Reshaping a nanobody against a DUF2190 domain-containing protein

The site on this target, a DUF2190 domain-containing protein from the Terrabacteria group, mixes exposed strand backbone and hydrophobic side chains with acidic ones. A binder has to cover the greasy parts while compensating any polar groups it takes away from water. Nothing here is measured in a lab: the structures and the effects of mutations are all computed predictions.

The target sequence: MATNIRFEEGDQLYVTVTHPATPVSGNPVRYGQRPGVALTDEKADGKTTVKFDGVASFSVKGIDQSGNSAVAEGDILYYVDGDTPNLSKKNTGVRFGYAAGAVSSAATATIDVIIGY

The starting nanobody: QVQLQESGGGLVQPGGSLRLSCAASGFTFSENLMYWVRQAPEKGLEWVSTITSSKGLQYYKDSVKGRFTVSRDNAKNTLYLQMNSLKPEDAAQYYCAKRDYSRPGYILEHISRGQGTQVTVSS

Folding the sequences together gives this model.
């Protein structure tokens, strides 16, 4: 197994992410349609180490494509580039993973998220 | 103080089974998501499975789906991992873990875990 950031099984890559423009360690990210979490800040060459499975805590908003909507454990979360936070139930975004906690309607909270599908 | 103690590891042949247990104390077990993570020699920690606190929903790394089953007994403060059809690539030190809720980010950066239990799969 290589000792660098390259995956033998595709769990982790050193890439330029599609969003956000300047990833910071702990951010949710997308690499095209592939959801992940930044393990580092963006490096000088514009690349970031990204984990594409597992669990991470992220800020999530209790909204869907129609308005305020509470997040329940097990709900599908999506990544919307223009939103802050990026993760919610808005199905117009890129499918990201599953909520492992709850967020009240209209609220923003940090919850655990199962990355991937 | 949080204490997690894993047991049930051992040496098995490929295709064999093991059942891991994790005794938990020092926190409200039933209110916490619980995790199995593993570490093979010269590798980082790897997420294996999660079981949620509220609905008991179970999630698995793709490479173990259909072979591993996570469960919990909240009355006994115990987490389990039934591992079937074991493969050489499953050989690792296995840890049960809980999340530090005070910090966002990838789970493996901010966890409490025990000393682990070794799973060895003979080649």
């Amino acid at each position: 197994m290589a000792t660098n950031i390259r995956f033998e099984e595709g769990d982790q890559l050193y890439v330029t992410v599609t969003h956000p423009a300047t990833p910071v360690s702990g951010n949710p990210v997308r690499y095209g349609q592939r959801p992940g979490v930044a393990l580092t800040d963006e490096k000088a060459d514009g690349k970031t180490t990204v984990k594409f499975d597992g669990v991470a805590s992220f800020s999530v908003k209790g909204i869907d494509q129609s308005g305020n909507s509470a997040v329940a454990e097990g709900d599908i979360l999506y990544y919307v580039d223009g939103d802050t936070p990026n993760l919610s139930k808005k199905n117009t975004g890129v499918r990201f993973g599953y909520a492992a906690g709850a967020v009240s309607s209209a609220a923003t909270a940090t919850i655990d998220v199962i990355i991937g599908y | 103080q949080v204490q997690l103690q894993e047991s049930g590891g051992g040496l098995v042949q490929p295709g064999g089974s093991l059942r891991l247990s994790c005794a938990a104390s020092g926190f409200t077990f039933s209110e916490n998501l619980m995790y199995w993570v593993r570490q093979a020699p010269e590798k980082g920690l790897e997420w294996v499975s999660t079981i949620t606190s509220s609905k008991g929903l179970q999630y698995y790394k793709d490479s173990v789906k259909g072979r591993f089953t996570v469960s919990r007994d909240n009355a006994k403060n115990t987490l389990y991992l039934q591992m079937n059809s074991l493969k050489p690539e499953d050989a690792a030190q296995y840890y049960c873990a809980k999340r530090d809720y005070s910090r966002p980010g990838y789970i493996l950066e901010h966890i409490s875990r025990g000393q682990g239990t070794q799973v060895t799969v003979s080649s």

Numbering runs sequentially along each chain, with no antibody scheme, and residues belong to the binder unless marked as the target's. All three binding loops, CDR1 to CDR3, touch the target in the starting model, as does the framework. Each mutant is built on and compared with the current lead, initially this starting design.

L57→R replaces a CDR2 leucine that rests against target E73. Introduced into the binder, it gives a lower predicted affinity. The arginine lies against target G74 without forming a salt bridge to E73, and nearby K55 loses a hydrogen bond to that glutamate's backbone. Opposite charges need suitable geometry to pair.

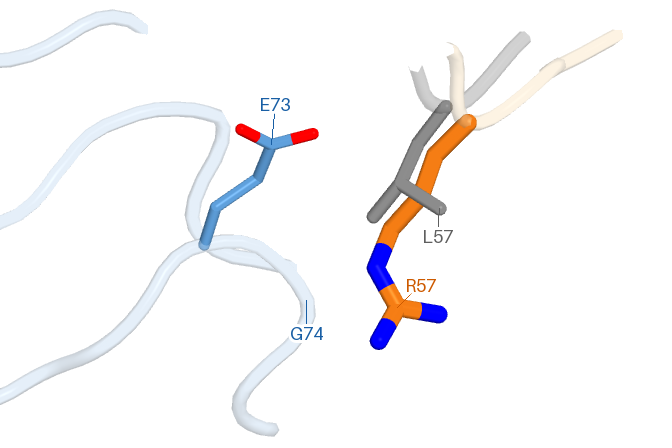
L57→R, with the old side chain gray, the new one orange, and target E73 and G74 blue. The close-ups each come from a single predicted structure, whose polar contacts are dashed; the text counts only contacts that most of the models share.

Y59→L changes a CDR2 tyrosine lying on target Y98 and I114, while P104→S changes a CDR3 proline that grazes target S57 and T110. The pair severely hinders predicted binding. No reliable pose emerges; lost aromatic packing is a plausible cause, but the mutations are not separated.

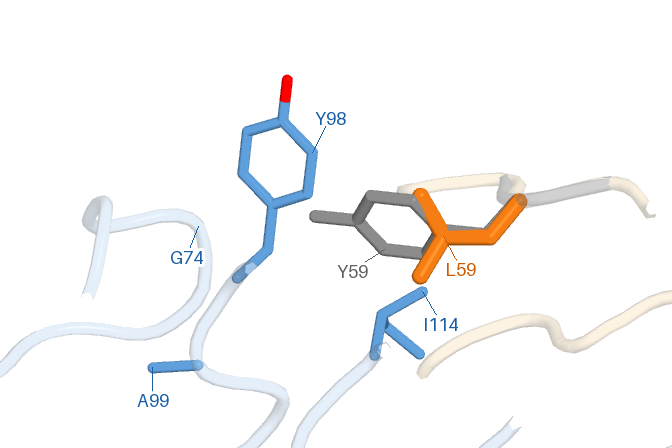
Y59→L overlaid on the earlier pose, with target G74, Y98, A99 and I114.

G105→E and Y106→F alter neighbours in CDR3. The glycine bonds backbone to backbone with target S57, and the tyrosine nestles among target V37, L39, K51, G54 and V55. Together they render the binder less potent in the prediction. The pose shifts, E105 makes no lasting contact, and F106 touches target V55 and A56. The added charge or the missing hydroxyl could be responsible.

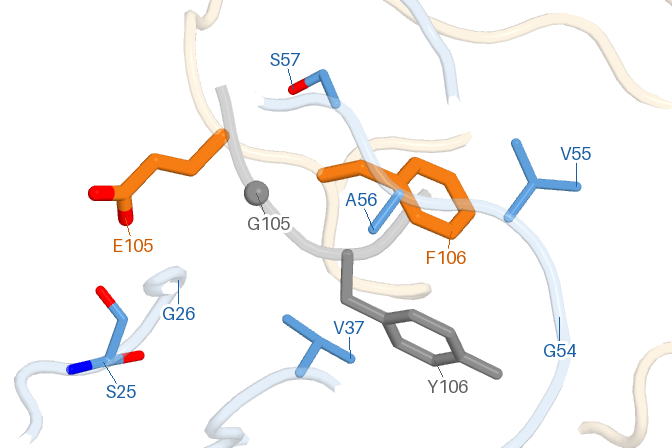
G105→E and Y106→F, with target S25, G26, V37 and G54 through S57.

R99→S removes a CDR3 arginine that forms a salt bridge with target D112 and a hydrogen bond with target S57. Modelled affinity is compromised. Serine makes neither bond and only brushes the aspartate, suggesting that this position needs reach and positive charge.

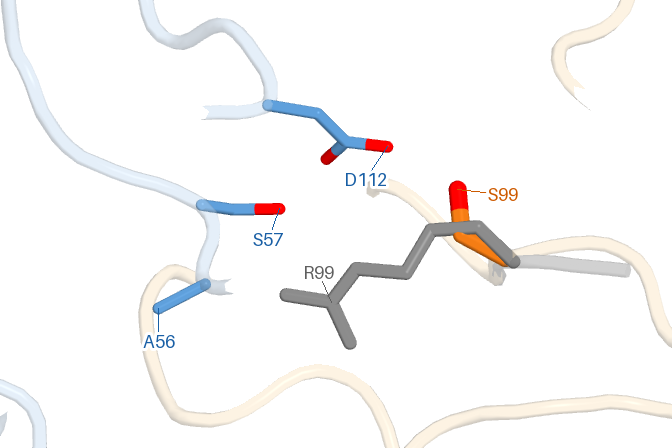
R99→S beside target A56, S57 and D112.

T52→N and L57→K change residues touching target E73, the threonine also through a hydrogen bond, while G105→S changes the backbone partner of target S57. This combination greatly hinders computed binding. The binder cannot be placed with confidence, so contacts offer no explanation.

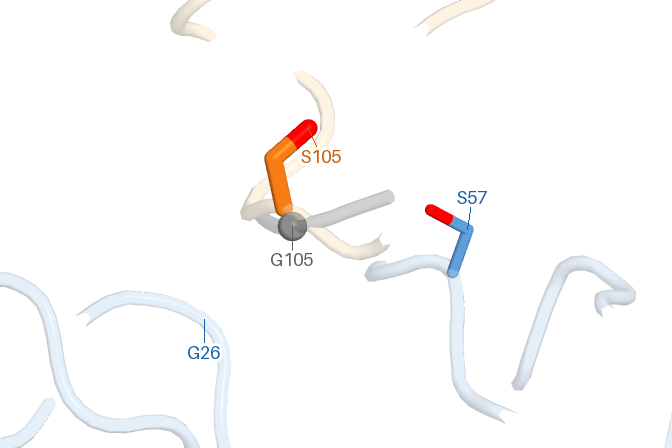
G105→S beside target G26 and S57.

P104→G and G105→T replace the lightly touching proline and the glycine bonded to target S57. They render the binder more potent in the model, and this mutant becomes the current lead. T105 keeps the backbone bond, Y106 gains a hydrogen bond to the backbone of target D53, and framework W47 settles against that same aspartate. Since the gains lie elsewhere, the pair may work by letting the loop seat differently.

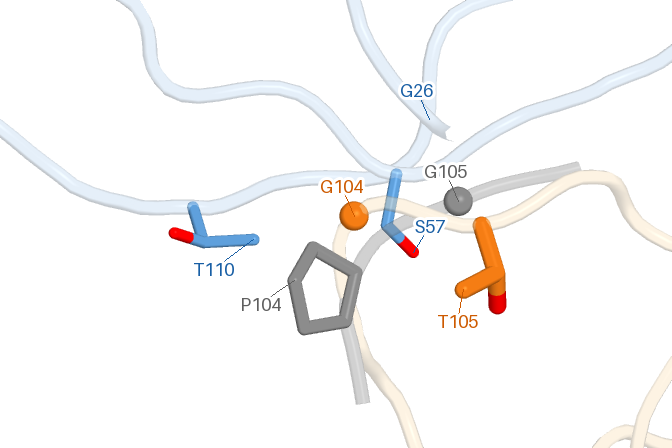
P104→G and G105→T, with target G26, S57 and T110.

R99→K puts a different cation in place of the arginine that engages target S57 and D112. Predicted affinity is about the same, and the current lead stays. Lysine makes both bonds, although Y35 loses its hydrogen bond to target D112. Read alongside the serine mutant, this suggests that either long, positive side chain will serve.

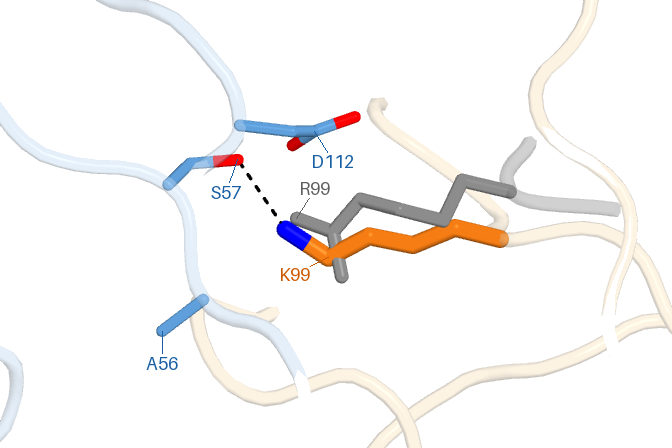
R99→K beside target A56, S57 and D112.

Y59→I, on its own, replaces the ring lying across target Y98 and I114. It sharply hinders predicted binding, leaving no dependable pose. Hydrophobicity alone appears insufficient: a short, branched side chain probably cannot cover this patch as a flat tyrosine does.

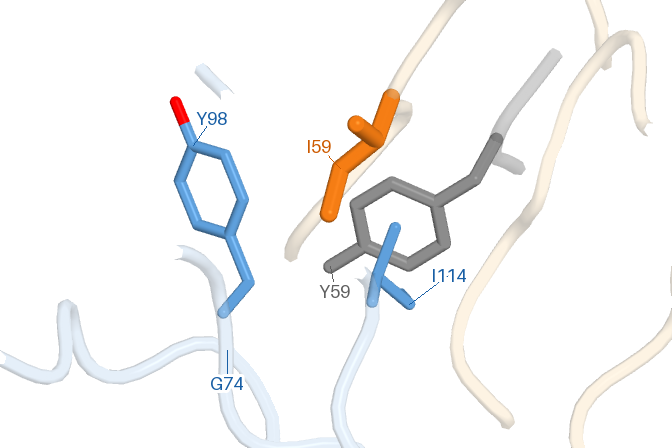
Y59→I beside target G74, Y98 and I114.

I107→F changes a CDR3 residue that meets target V55 through both packing and a backbone hydrogen bond. It renders the binder more potent by prediction and is carried forward. Phenylalanine retains both interactions and extends onto target G54. T50 now touches target V55 in place of W47, and L33 meets target D112 as Y35 loses its bond there. The broader side chain may cover the strand more fully.

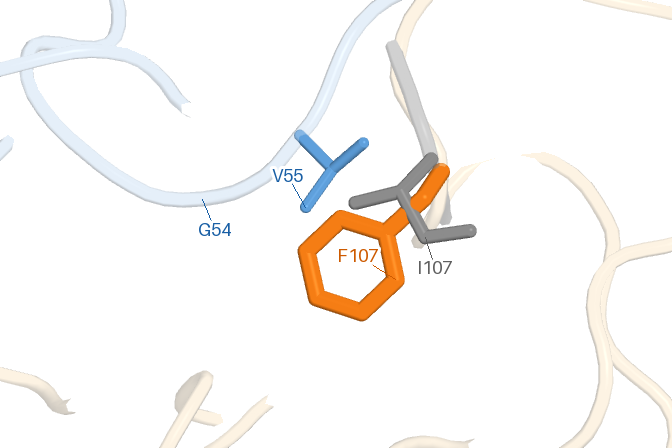
I107→F beside target G54 and V55.

Q58→P, R99→K and T105→G come together. Q58 in CDR2 has no persistent contact, R99 engages target S57 and D112, and T105 lies against target G26, S57 and F58. The trio gives an improved computed affinity and becomes the current lead. K99 and the restored G105 preserve their positions' polar bonds, P58 stays clear of the target, and the backbone of S54 gains a hydrogen bond to target E73. Proline may stiffen CDR2 usefully, but no single mutation can take the credit.

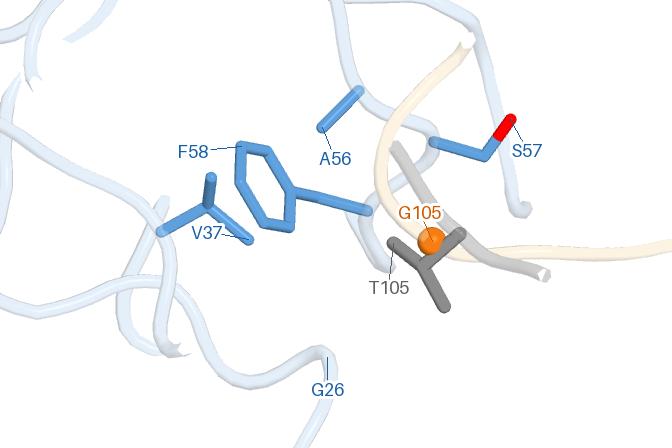
T105→G, with target G26, V37, A56, S57 and F58.

Y59→L removes the ring from target Y98 and I114, while Y101→V and I111→Q change CDR3 residues without regular contacts. The set strongly hinders modelled binding, and no convincing pose is found. Position 59 is the natural suspect, given the isoleucine result, though the others might support the loop's shape.

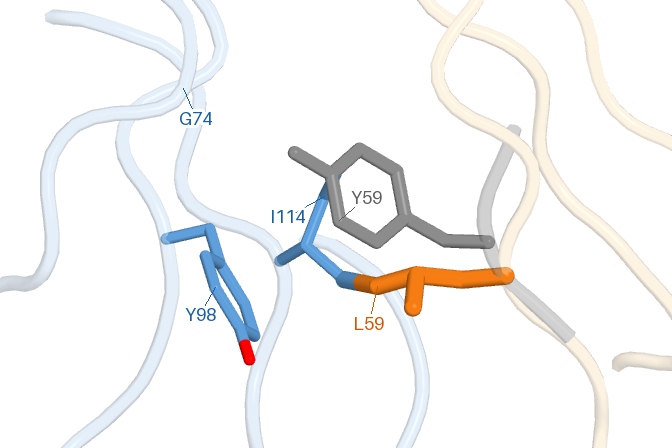
Y59→L beside target G74, Y98 and I114.

Y106→F strips the hydroxyl from the tyrosine now bonded to the backbone of target D53, and L108→S changes a residue with no stable contact. They render the binder far less potent in the prediction. The pose moves, neither new residue holds the target, and G105 and F107 lose their backbone bonds. The hydroxyl may help anchor this whole stretch, although L108→S could also contribute.

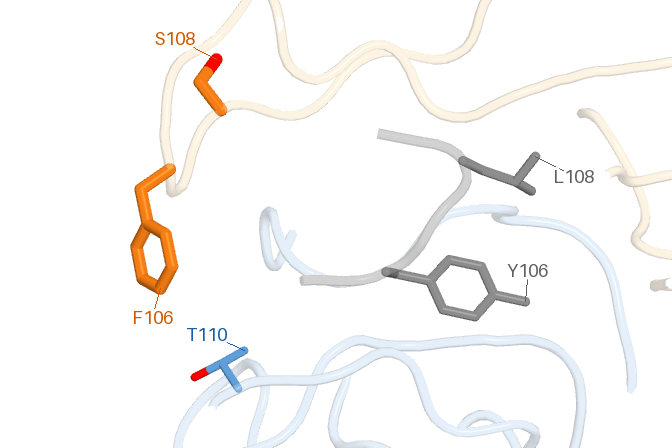
Y106→F and L108→S near target T110, with the old binder overlaid on the new pose.

Y59→V and Y106→R replace the tyrosine on target Y98 and I114 and the tyrosine in the pocket around target V37, L39 and K51. Expected affinity is severely compromised, with no trustworthy pose. Both rings are gone, and arginine may also sit poorly beside the target's lysine.

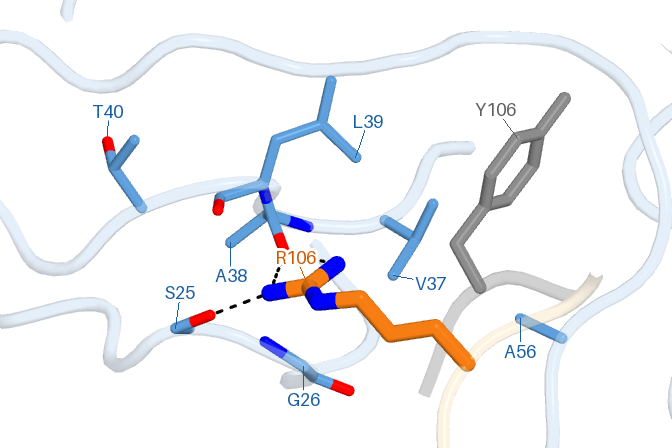
Y106→R, with target S25, G26, V37 through T40, and A56.

K99→F removes the charge paired with target D112, while R103→N changes a CDR3 residue lacking a steady partner. The pair greatly hinders predicted binding. In a shifted pose, F99 lies on target R6 and F7, N103 skims target T110, and framework K61 loses its salt bridge to target D11. This fits a need for positive charge at 99 without isolating it.

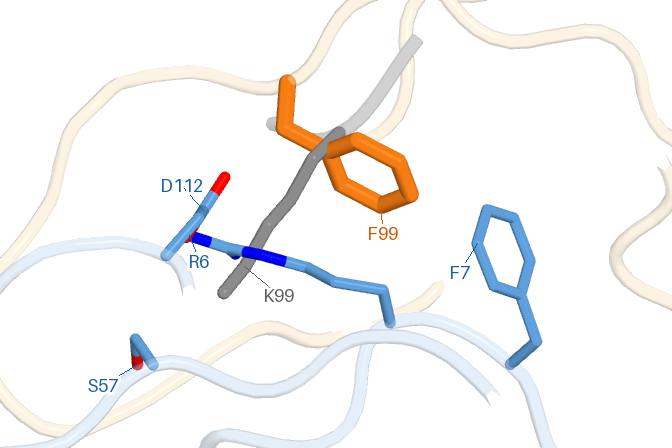
K99→F, with target R6, F7, S57 and D112.

T52→Y enlarges a residue that bonds to target E73 and touches target A100, and Y106→H changes the ring beside target V37 and L39. They render the binder much less potent in the model. Its placement is uncertain, so crowding at 52 and poorer filling at 106 remain guesses.

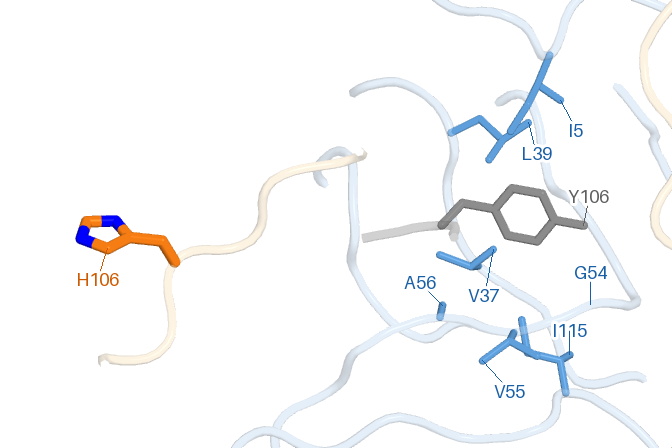
Y106→H overlaid on the earlier pose, with target residues including V37, L39 and V55.

Y106→H alone replaces the tyrosine touching target V37, L39, K51 and D53 through V55. Predicted affinity falls steeply. Histidine keeps only target V37 and K51 and loses the hydrogen bond to target D53. The smaller, more polar ring apparently cannot both fill the pocket and reach the backbone.

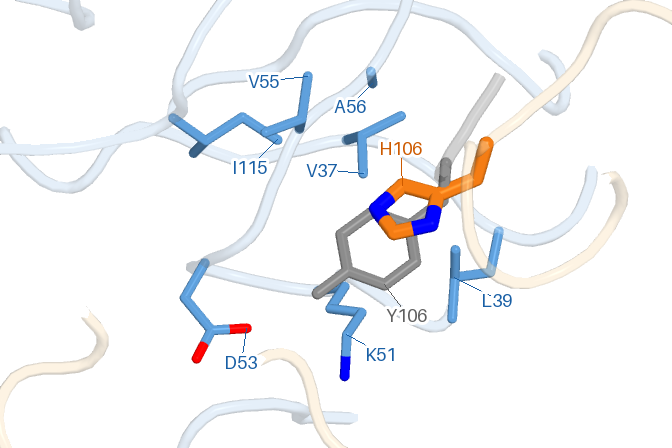
Y106→H, with target residues including V37, L39, K51 and D53.

L33→W enlarges a CDR1 residue against target D112, Y59→M replaces the ring on target Y98 and I114, and G105→N alters the backbone partner of target S57. Together they badly hinder computed binding. No pose is reliable enough to assign blame, though the result matches the other replacements of Y59.

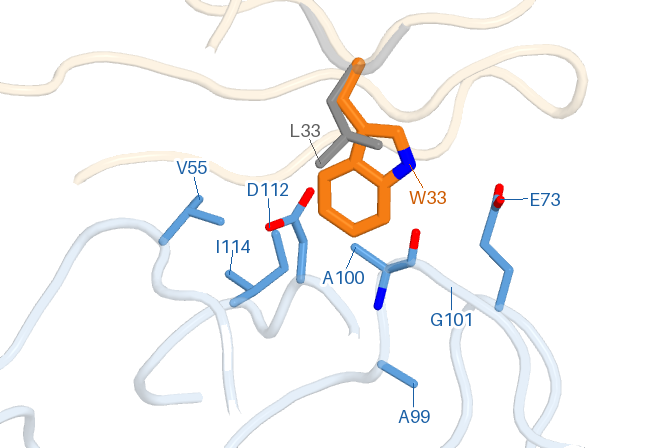
L33→W overlaid on the earlier pose, with target residues including A100, D112 and I114.

L57→K changes the leucine against target E73, K99→S shortens the partner of target S57 and D112, and H110→N alters a CDR3 residue with no consistent contact. They render the binder far less potent by prediction. The pose shifts, with K57 and N110 unengaged. S99 hydrogen-bonds to target D112, but that is probably a poor substitute for the salt bridge.

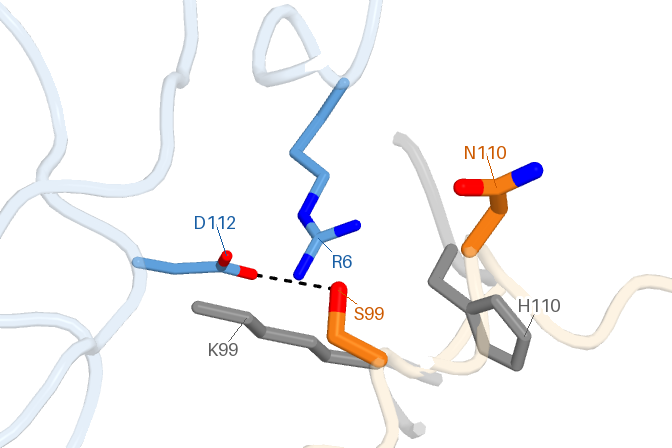
K99→S and H110→N near target R6 and D112, with the old binder overlaid on the new pose.

The best design overall carries Q58→P, R99→K, P104→G and I107→F. It has a confidently modelled interface and is predicted to bind far better than the start.

Its sequence: QVQLQESGGGLVQPGGSLRLSCAASGFTFSENLMYWVRQAPEKGLEWVSTITSSKGLPYYKDSVKGRFTVSRDNAKNTLYLQMNSLKPEDAAQYYCAKKDYSRGGYFLEHISRGQGTQVTVSS

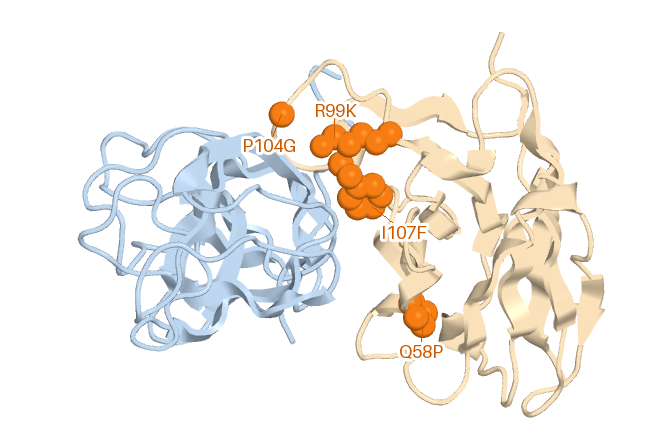
The final complex, with the target pale blue, the binder pale orange, and side chains that differ from the start as orange spheres.

Against this target, the predictions favor two tyrosine anchors: Y59 across target Y98 and I114, and Y106 in the pocket by target V37 and L39, bonded to the backbone of target D53. On either side of Y106, they favor backbone pairing with target S57 and V55, using glycine or threonine at 105 and phenylalanine over isoleucine at 107. Position 99 does best with lysine or arginine facing target D112.

The favored designs also keep T52, K55 and L57 around target E73, and K61 paired with target D11 and D53. Proline at 58 and glycine at 104 appear helpful only as parts of combinations, so their separate value is unknown. The predictions argue against shrinking either tyrosine, neutralizing position 99, or adding a positive charge at 57 simply because an acid lies nearby.